The target is a bacterial plasmid stabilization protein.

Target sequence: MTIIKDVYFMNRLYIILRYIARDKKSASKKFENELNQKIKALIDSPYKYRASYYFESNEYRDLIYHGYTIIYKVQSDKILVLDIFKWQEK

Starting minibinder: SERTRKTKALLKSFIEFLAFRALQSEEEKEKLKTGTLPPEKAAEFKKVARKFLKDAENLGLDNESNKDDFDGFLNGDEKAIESINNLVEKAMQ

Predicted complex (target, then binder):
Amino acid sequence: MTIIKDVYFMNRLYIILRYIARDKKSASKKFENELNQKIKALIDSPYKYRASYYFESNEYRDLIYHGYTIIYKVQSDKILVLDIFKWQEK
Amino acid sequence: SERTRKTKALLKSFIEFLAFRALQSEEEKEKLKTGTLPPEKAAEFKKVARKFLKDAENLGLDNESNKDDFDGFLNGDEKAIESINNLVEKAMQ
Repeated sequence: MTIIKDVYFMNRLYIILRYIARDKKSASKKFENELNQKIKALIDSPYKYRASYYFESNEYRDLIYHGYTIIYKVQSDKILVLDIFKWQEK
Repeated sequence: SERTRKTKALLKSFIEFLAFRALQSEEEKEKLKTGTLPPEKAAEFKKVARKFLKDAENLGLDNESNKDDFDGFLNGDEKAIESINNLVEKAMQ
């Protein structure tokens, strides 16, 4: 089972990490390391986190970390990490 | 609110598009851009991409200034997809 991190997920994560680092670099590094460990652990437990609030499909999952939502999809032997965001109703 | 519902639909269809794209091989992506992908495969991609475009239209995100980006998006152009990703990010703020 392999993890595929989409380039647009990586770009959004980078923006978030830079935002955190402007306040405290050590917090940004901790966020990155802990999130990467949680994502890596999905290989052993792909359905550990709840079915996504945003989708009707059991294949889409929400990993919640520090108020951010990471949407990933379990498909065959792959875990697709697709987006990270913090939703605000306007 | 109506904007919140439309924005959730936009997010959902964009993520479905990203999931579809993540499963394409590099060869399939290149053939899509050059118009040499088998028609049924190209139609599968365009179906997913058009679902997103409908949601973008519902939010008024398409206009003459970004028409080329939406056209490129339908053809799998990476620069266009990056521009569209930025539009989605702004819509969610």

All structures here, and all verdicts on binding, are computed rather than measured.

## Step 1: L11M/A19I

Both mutations lie in the binder's helix 1, where L11 packs against target Y54, F85 and W87, and A19 against target L82. The variant ranks far lower, so the starting design remains the running best. No reliable pose emerges. A β-branched isoleucine may not fit where alanine did, though the methionine could also be responsible.

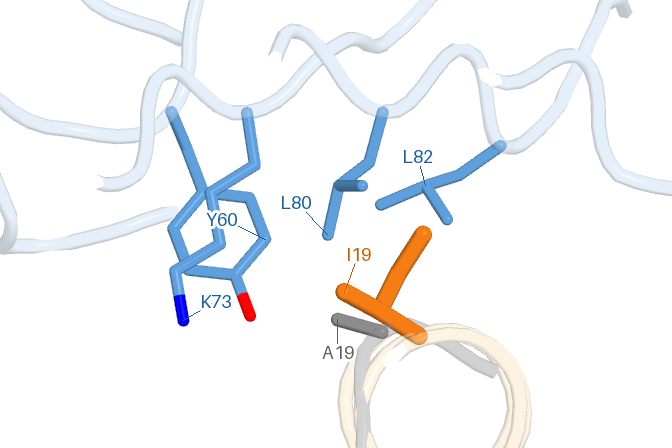
A19I laid onto the earlier pose near target Y60, K73, L80 and L82, with the old side chain gray, the new one orange and target residues blue. The close-ups each come from a single predicted structure, whose polar contacts are dashed; the text counts only contacts that most of the models share.

## Step 2: K12L/E82D

Binder K12 rests on target F55, while E82, in helix 5, grazes target Y8. Predicted binding is essentially unchanged, and neither mutation is kept. The leucine reaches target Y54 as well as F55, and the aspartate hydrogen-bonds to Y8. Losses elsewhere, including binder K8's hydrogen bond to target Y53, may offset these gains.

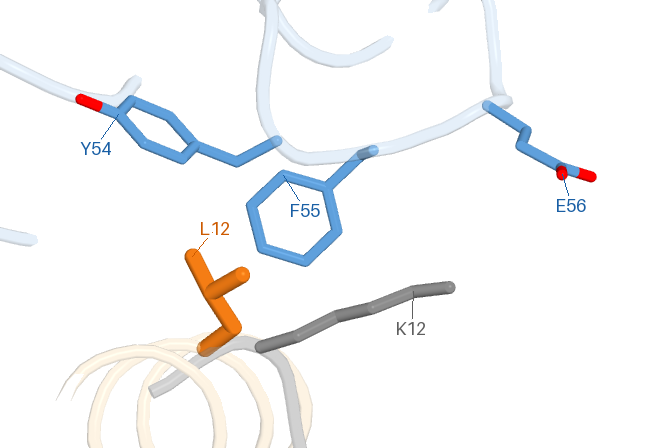
K12L beside target Y54, F55 and E56.

## Step 3: K8V/E82Y

Binder K8 hydrogen-bonds to target Y53 and packs against both that ring and W87; E82 only brushes target Y8. The pair is predicted to be tolerated, without displacing the running best. Valine retains only the W87 contact, and the tyrosine lies against target Y8 and N11. The lysine's hydrogen bond appears dispensable here.

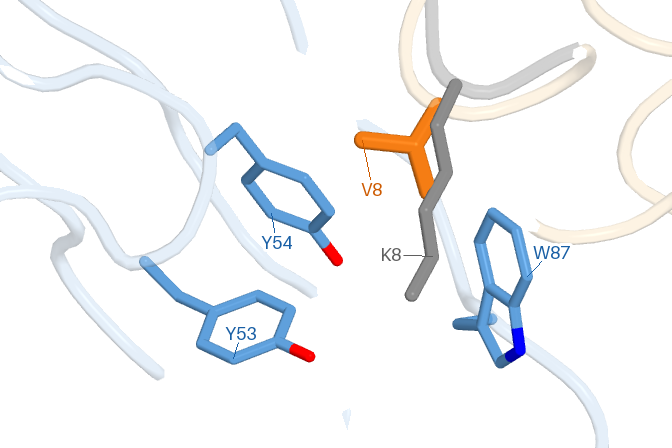
K8V with target Y53, Y54 and W87.

## Step 4: T4S/E16P

In helix 1, binder T4 touches target E89 and binder E16 lies on target F55. The modelled interface deteriorates sharply, and the pair is dropped. Serine makes no lasting contact, and although proline still meets F55, binder K12 no longer does. Proline is the likelier culprit, since it lacks the amide hydrogen needed in mid-helix.

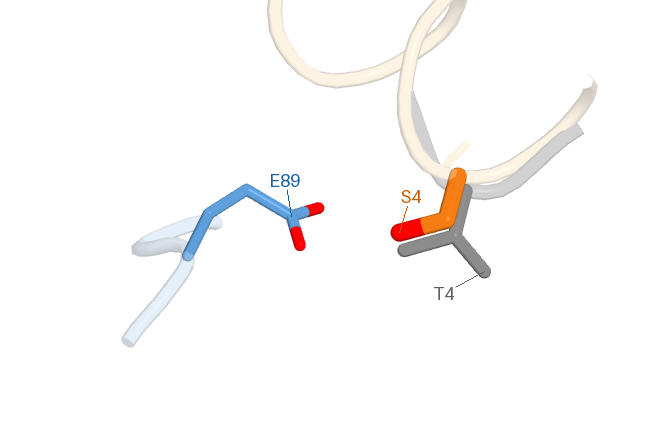
T4S near target E89, with the old binder laid onto the new pose.

## Step 5: A22K/E82L

Binder A22 sits against target L80, and E82 is at the fringe of target Y8. These mutations are predicted to destabilize the complex severely and are discarded. There is no trustworthy pose to inspect, but a charged lysine may be poorly suited to the greasy surface around L80.

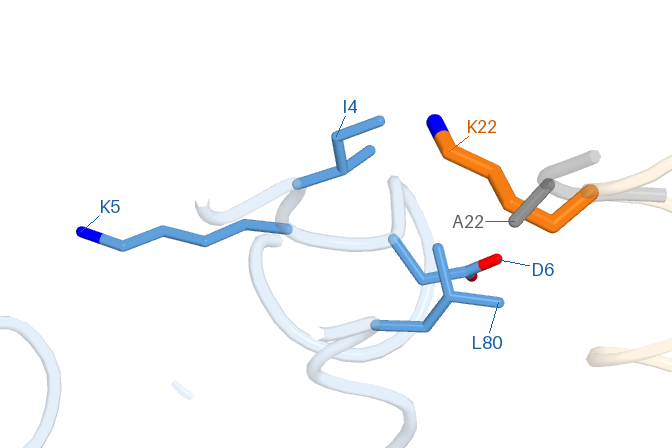
A22K near target I4, K5, D6 and L80.

## Step 6: I81V/A91R

In helix 5, binder I81 packs on target Y8, while A91 has no regular partner. The variant ranks about level, so the running best stands. Neither new side chain engages the target steadily, which suggests that I81's contact contributes little.

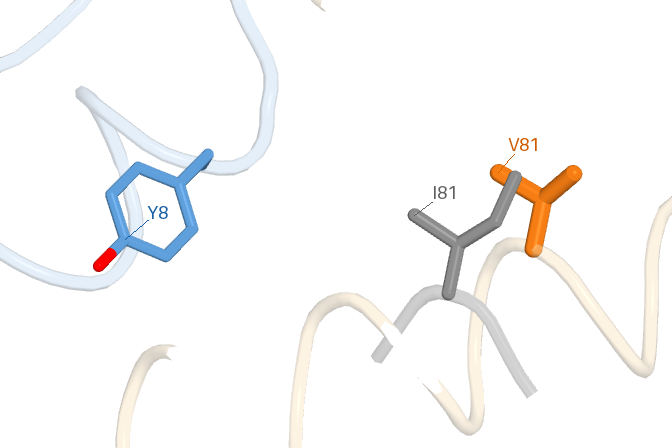
I81V next to target Y8.

## Step 7: L23S/E82F

Binder L23, late in helix 1, lies across target Q75 and L80; E82 skims target Y8. Predicted binding is reduced, and the pair is set aside. The phenylalanine finds target V7, but serine scarcely reaches Q75. It may be too short to replace leucine's packing with a useful polar contact.

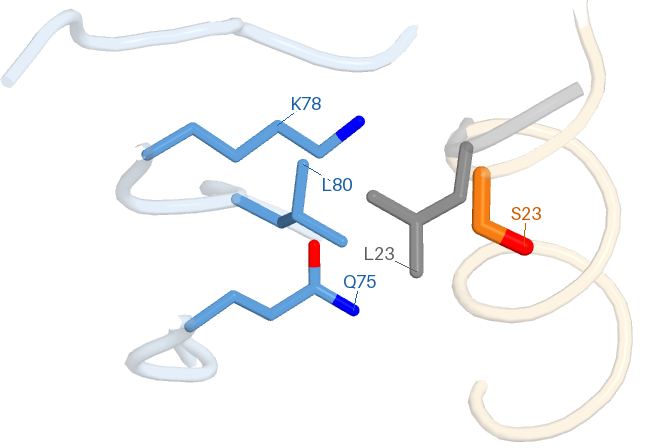
L23S with target Q75, K78 and L80.

## Step 8: K12R/E89Q

Binder K12 leans on target F55, and binder E89, in helix 5, on target R12. The modelled interface improves, and this variant becomes the running best. The arginine packs on target Y54 and F55 and hydrogen-bonds to the Y54 backbone. The glutamine stays against target R12 and adds a hydrogen bond to target D83. Either could explain the gain: arginine's flat guanidinium suits aromatic surfaces, and an amide can donate to an aspartate that glutamate would repel.

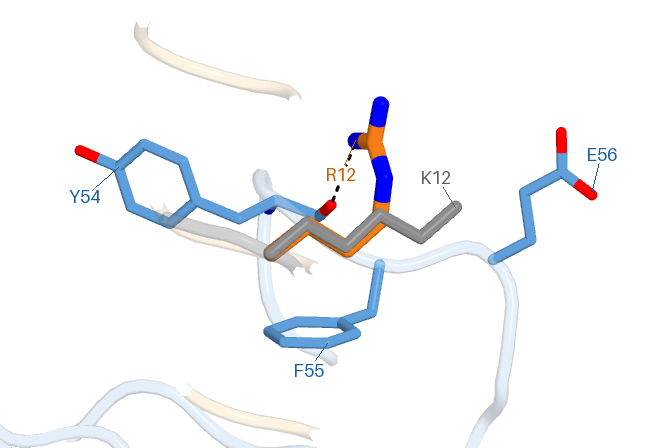
K12R against target Y54, F55 and E56.

## Step 9: R12I/A19L

Binder R12 holds the target's Y54 backbone and the Y54 and F55 rings, while A19 faces target L82. The mutations are predicted to be highly damaging and are not retained. The pose shifts, putting isoleucine on target F55, I71, L82 and D83 and leucine on target I4 and L80, while binder T7 loses target W87 and K8 loses target Y53. As in step 1, extra bulk at position 19 may prevent the helix from seating as before.

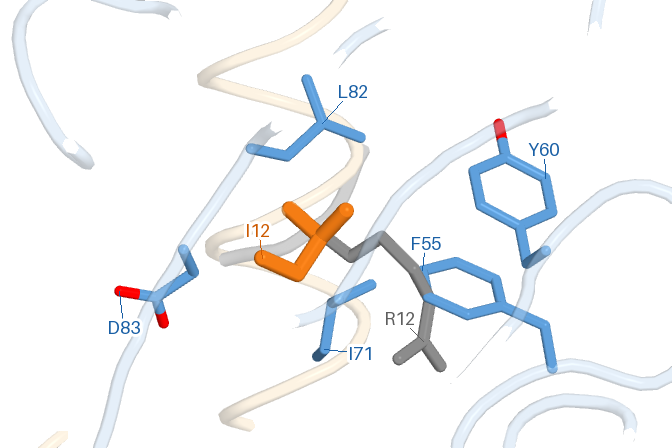
R12I with target F55, Y60, I71, L82 and D83, the old binder laid onto the new pose.

## Step 10: A22L/L23N

In the running best, binder A22 only skirts target I4, D6 and L80, while L23 covers target Q75 and L80. This pair is predicted to stabilize the complex and is carried forward. Leucine 22 now packs against I4, D6 and L80, asparagine 23 hydrogen-bonds to target Q75 and K78, and binder L18 gains contact with D6. The likely benefit is a better match, with a hydrocarbon filling spare room and an amide facing polar partners.

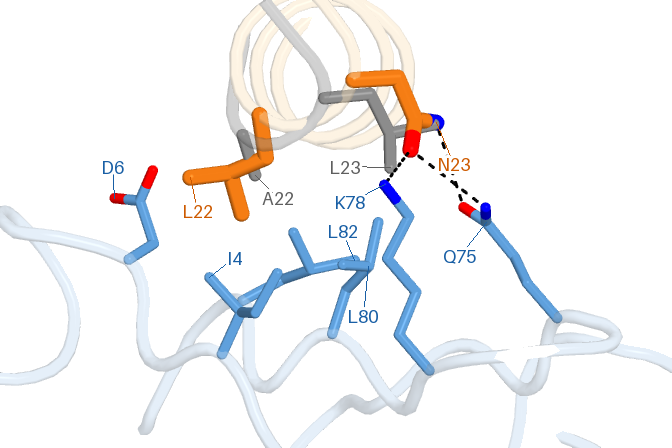
A22L and L23N among target I4, D6, Q75, K78, L80 and L82.

## Step 11: K8E/Q24F

Binder K8 contacts target Y53 and W87, with a hydrogen bond to the former; Q24 is a loop residue without a steady partner. Predicted binding is greatly reduced, leaving the running best in place. Glutamate moves onto target Y54, and phenylalanine finds no stable contact. Valine also gave up Y53 without a penalty, so the contacts do not readily explain this drop.

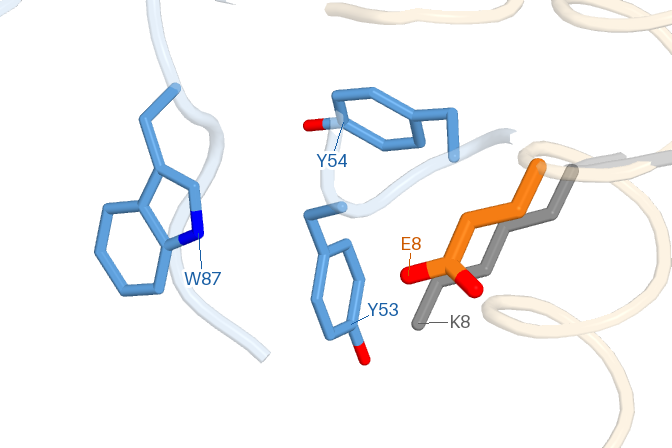
K8E near target Y53, Y54 and W87.

## Step 12: T4N/K8D

Binder T4 lightly touches target W87 and E89, and K8 again starts on target Y53 and W87. The variant ranks about the same and is not adopted. Asparagine has no consistent partner, and aspartate just grazes target Y54. Both positions look permissive, and negative charge at position 8 is unlikely to account for step 11 by itself.

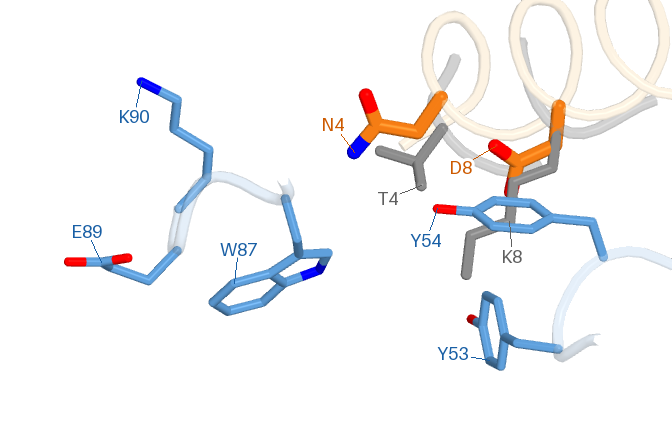
K8D and T4N with target Y53, Y54, W87, E89 and K90.

## Step 13: N23L/E78D

Binder N23 hydrogen-bonds to target Q75 and K78, while E78, in helix 5, has marginal contact with target Y8. The modelled interface deteriorates markedly, so both mutations are dropped. The restored leucine packs on target Q75 and L80, position 78 forms a backbone hydrogen bond with Y8, and binder L18 loses target D6. This suggests that asparagine's polar contacts matter, although E78D may share the blame.

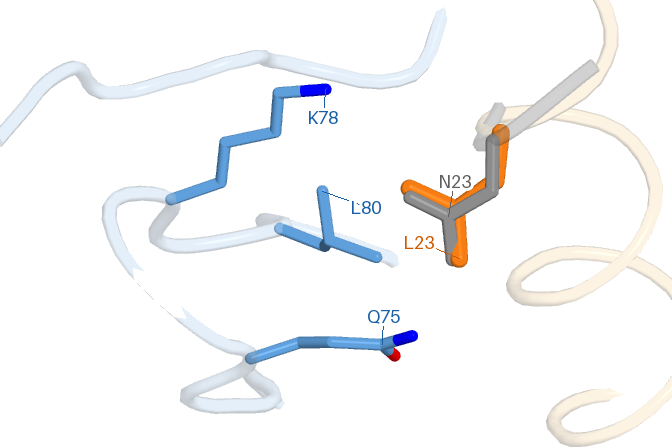
N23L beside target Q75, K78 and L80.

## Step 14: L11F/L18Y

Binder L11 nestles among target Y54, F85 and W87, and L18 lies on target D6 and Y8. The variant ranks far lower and is discarded. Phenylalanine trades W87 for target I71, tyrosine keeps only D6, and binder T7 and K8 lose target W87 and Y53, respectively. Despite new contacts elsewhere, one or both rings probably fit less well than leucine.

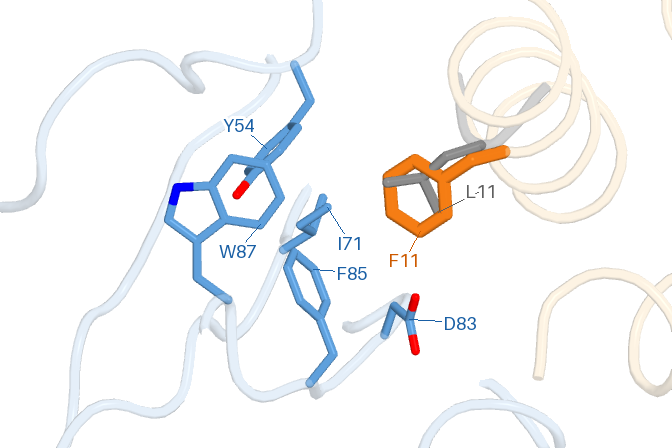
L11F among target Y54, I71, D83, F85 and W87.

## Step 15: R12K/N23D

Binder R12 bonds to the target's Y54 backbone and packs on F55; N23 bonds to target Q75 and K78. The pair is predicted to destabilize the complex strongly, and the running best holds. Lysine keeps only F55, while aspartate retains the Q75 bond and forms a salt bridge with K78. That bridge looks attractive, but may not repay the cost of desolvating a charge or losing arginine. Binder L18 and N85 also lose target D6 and Y8, respectively.

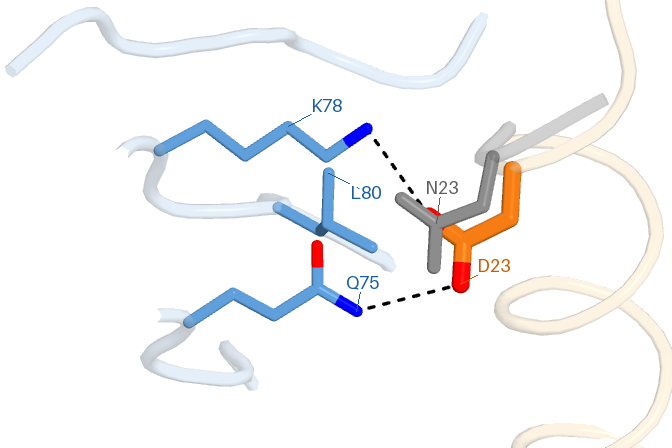
N23D with target Q75, K78 and L80.

## Step 16: A19M/L22M

Binder A19 meets target L82, and L22 rests on target I4, D6 and L80. These mutations are predicted to be severely damaging and go no further. The complex has no dependable pose. Isoleucine, leucine and methionine at position 19 have all accompanied steep drops, which points to limited room, although none was tried alone.

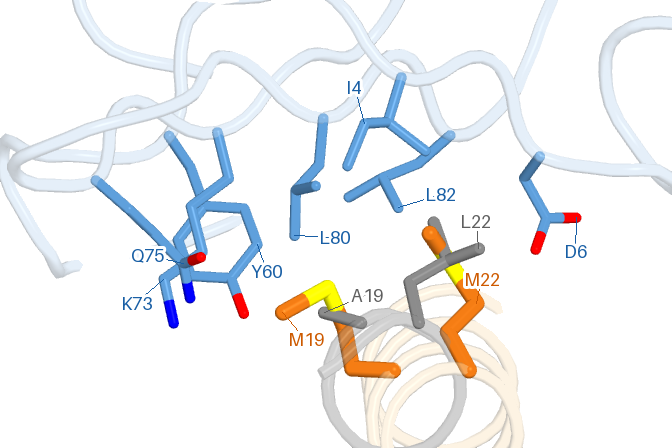
A19M and L22M near target I4, D6, Y60, K73, Q75, L80 and L82.

## Step 17: N85S/V88Y

In helix 5, binder N85 packs on target Y8 and hydrogen-bonds to target R12, while V88 makes no sustained contact. Predicted binding is improved, giving a new running best. Serine keeps only Y8, but the tyrosine hydrogen-bonds to target D83, and binder L18 picks up target L82. Binder R12 now packs on target Y54 without its backbone bond. Tyrosine's long reach and donor hydroxyl plausibly explain the gain, though serine may contribute.

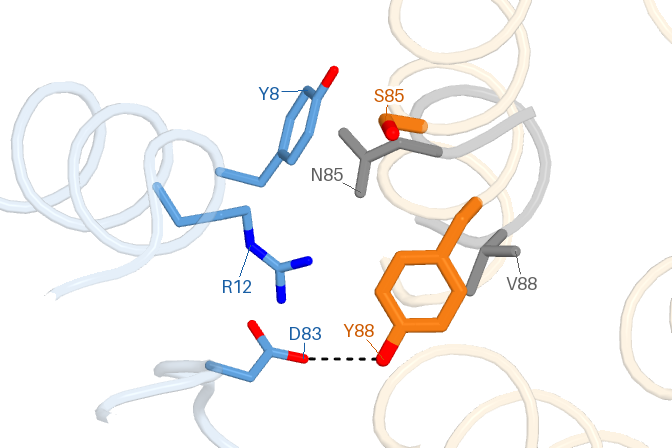
N85S and V88Y with target Y8, R12 and D83.

## Step 18: E16Q/S85R

Binder E16 lies against target F55, and S85 against target Y8. Predicted binding is about unchanged, so the running best stays. Both replacements keep the same partners, suggesting that neither site depends on a particular charge.

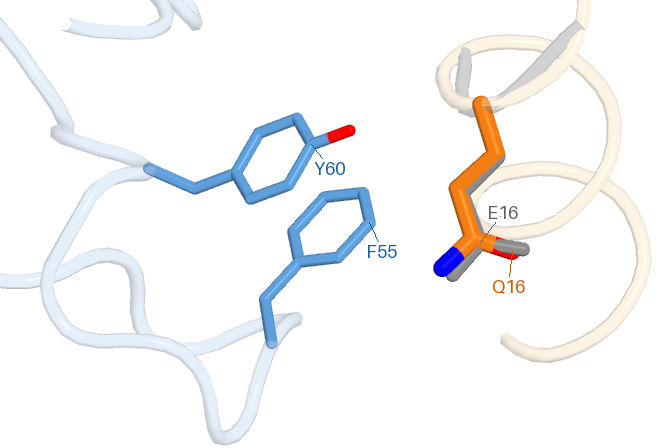
E16Q beside target F55 and Y60.

## Step 19: L18F/Y88L

Binder L18 spans target D6, Y8 and L82, and Y88 hydrogen-bonds to target D83. The variant ranks much lower and is not kept. Phenylalanine retains only Y8, leucine has no steady partner, and binder I15 loses target Y60. The missing hydroxyl and another ring at position 18 are both plausible causes.

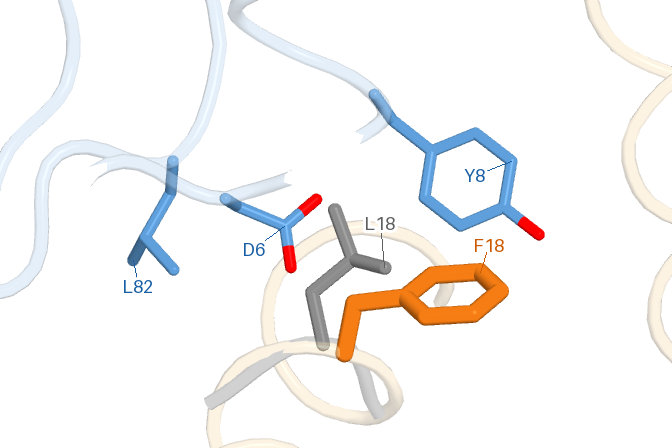
L18F near target D6, Y8 and L82.

## What the predictions favor

The best design overall comes from step 17. It carries K12R/A22L/L23N/N85S/V88Y/E89Q and ranks far higher than the start, with a confidently modelled interface.

Final sequence: SERTRKTKALLRSFIEFLAFRLNQSEEEKEKLKTGTLPPEKAAEFKKVARKFLKDAENLGLDNESNKDDFDGFLNGDEKAIESISNLYQKAMQ

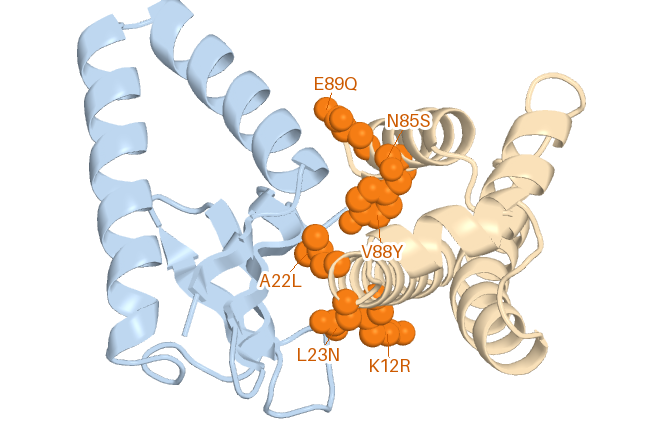
The whole final complex, with the target pale blue, the binder pale orange and side chains that differ from the start as orange spheres.

Because mutations came in pairs, individual preferences are inferences. The predictions favor an aliphatic face on binder helix 1: L11 against target Y54 and F85, L18 against D6, Y8 and L82, a small A19 against L82, and L22 against I4, D6 and L80. Binder I15, never mutated, sits centrally on target F55, Y60, I71, L82 and D83.

Around that face, they favor arginine at binder position 12 over target Y54 and F55, and a neutral amide at 23 near target Q75 and K78. On helix 5, they favor tyrosine at 88 to hydrogen-bond with target D83, and glutamine at 89 against target R12. Binder positions 4, 8, 82 and 85 each accept some quite different side chains.

The changes to avoid, on these predictions, are bulk at binder position 19, aromatic rings at 11 or 18, proline at 16, lysine at 22, and replacing the asparagine at 23 with leucine or aspartate.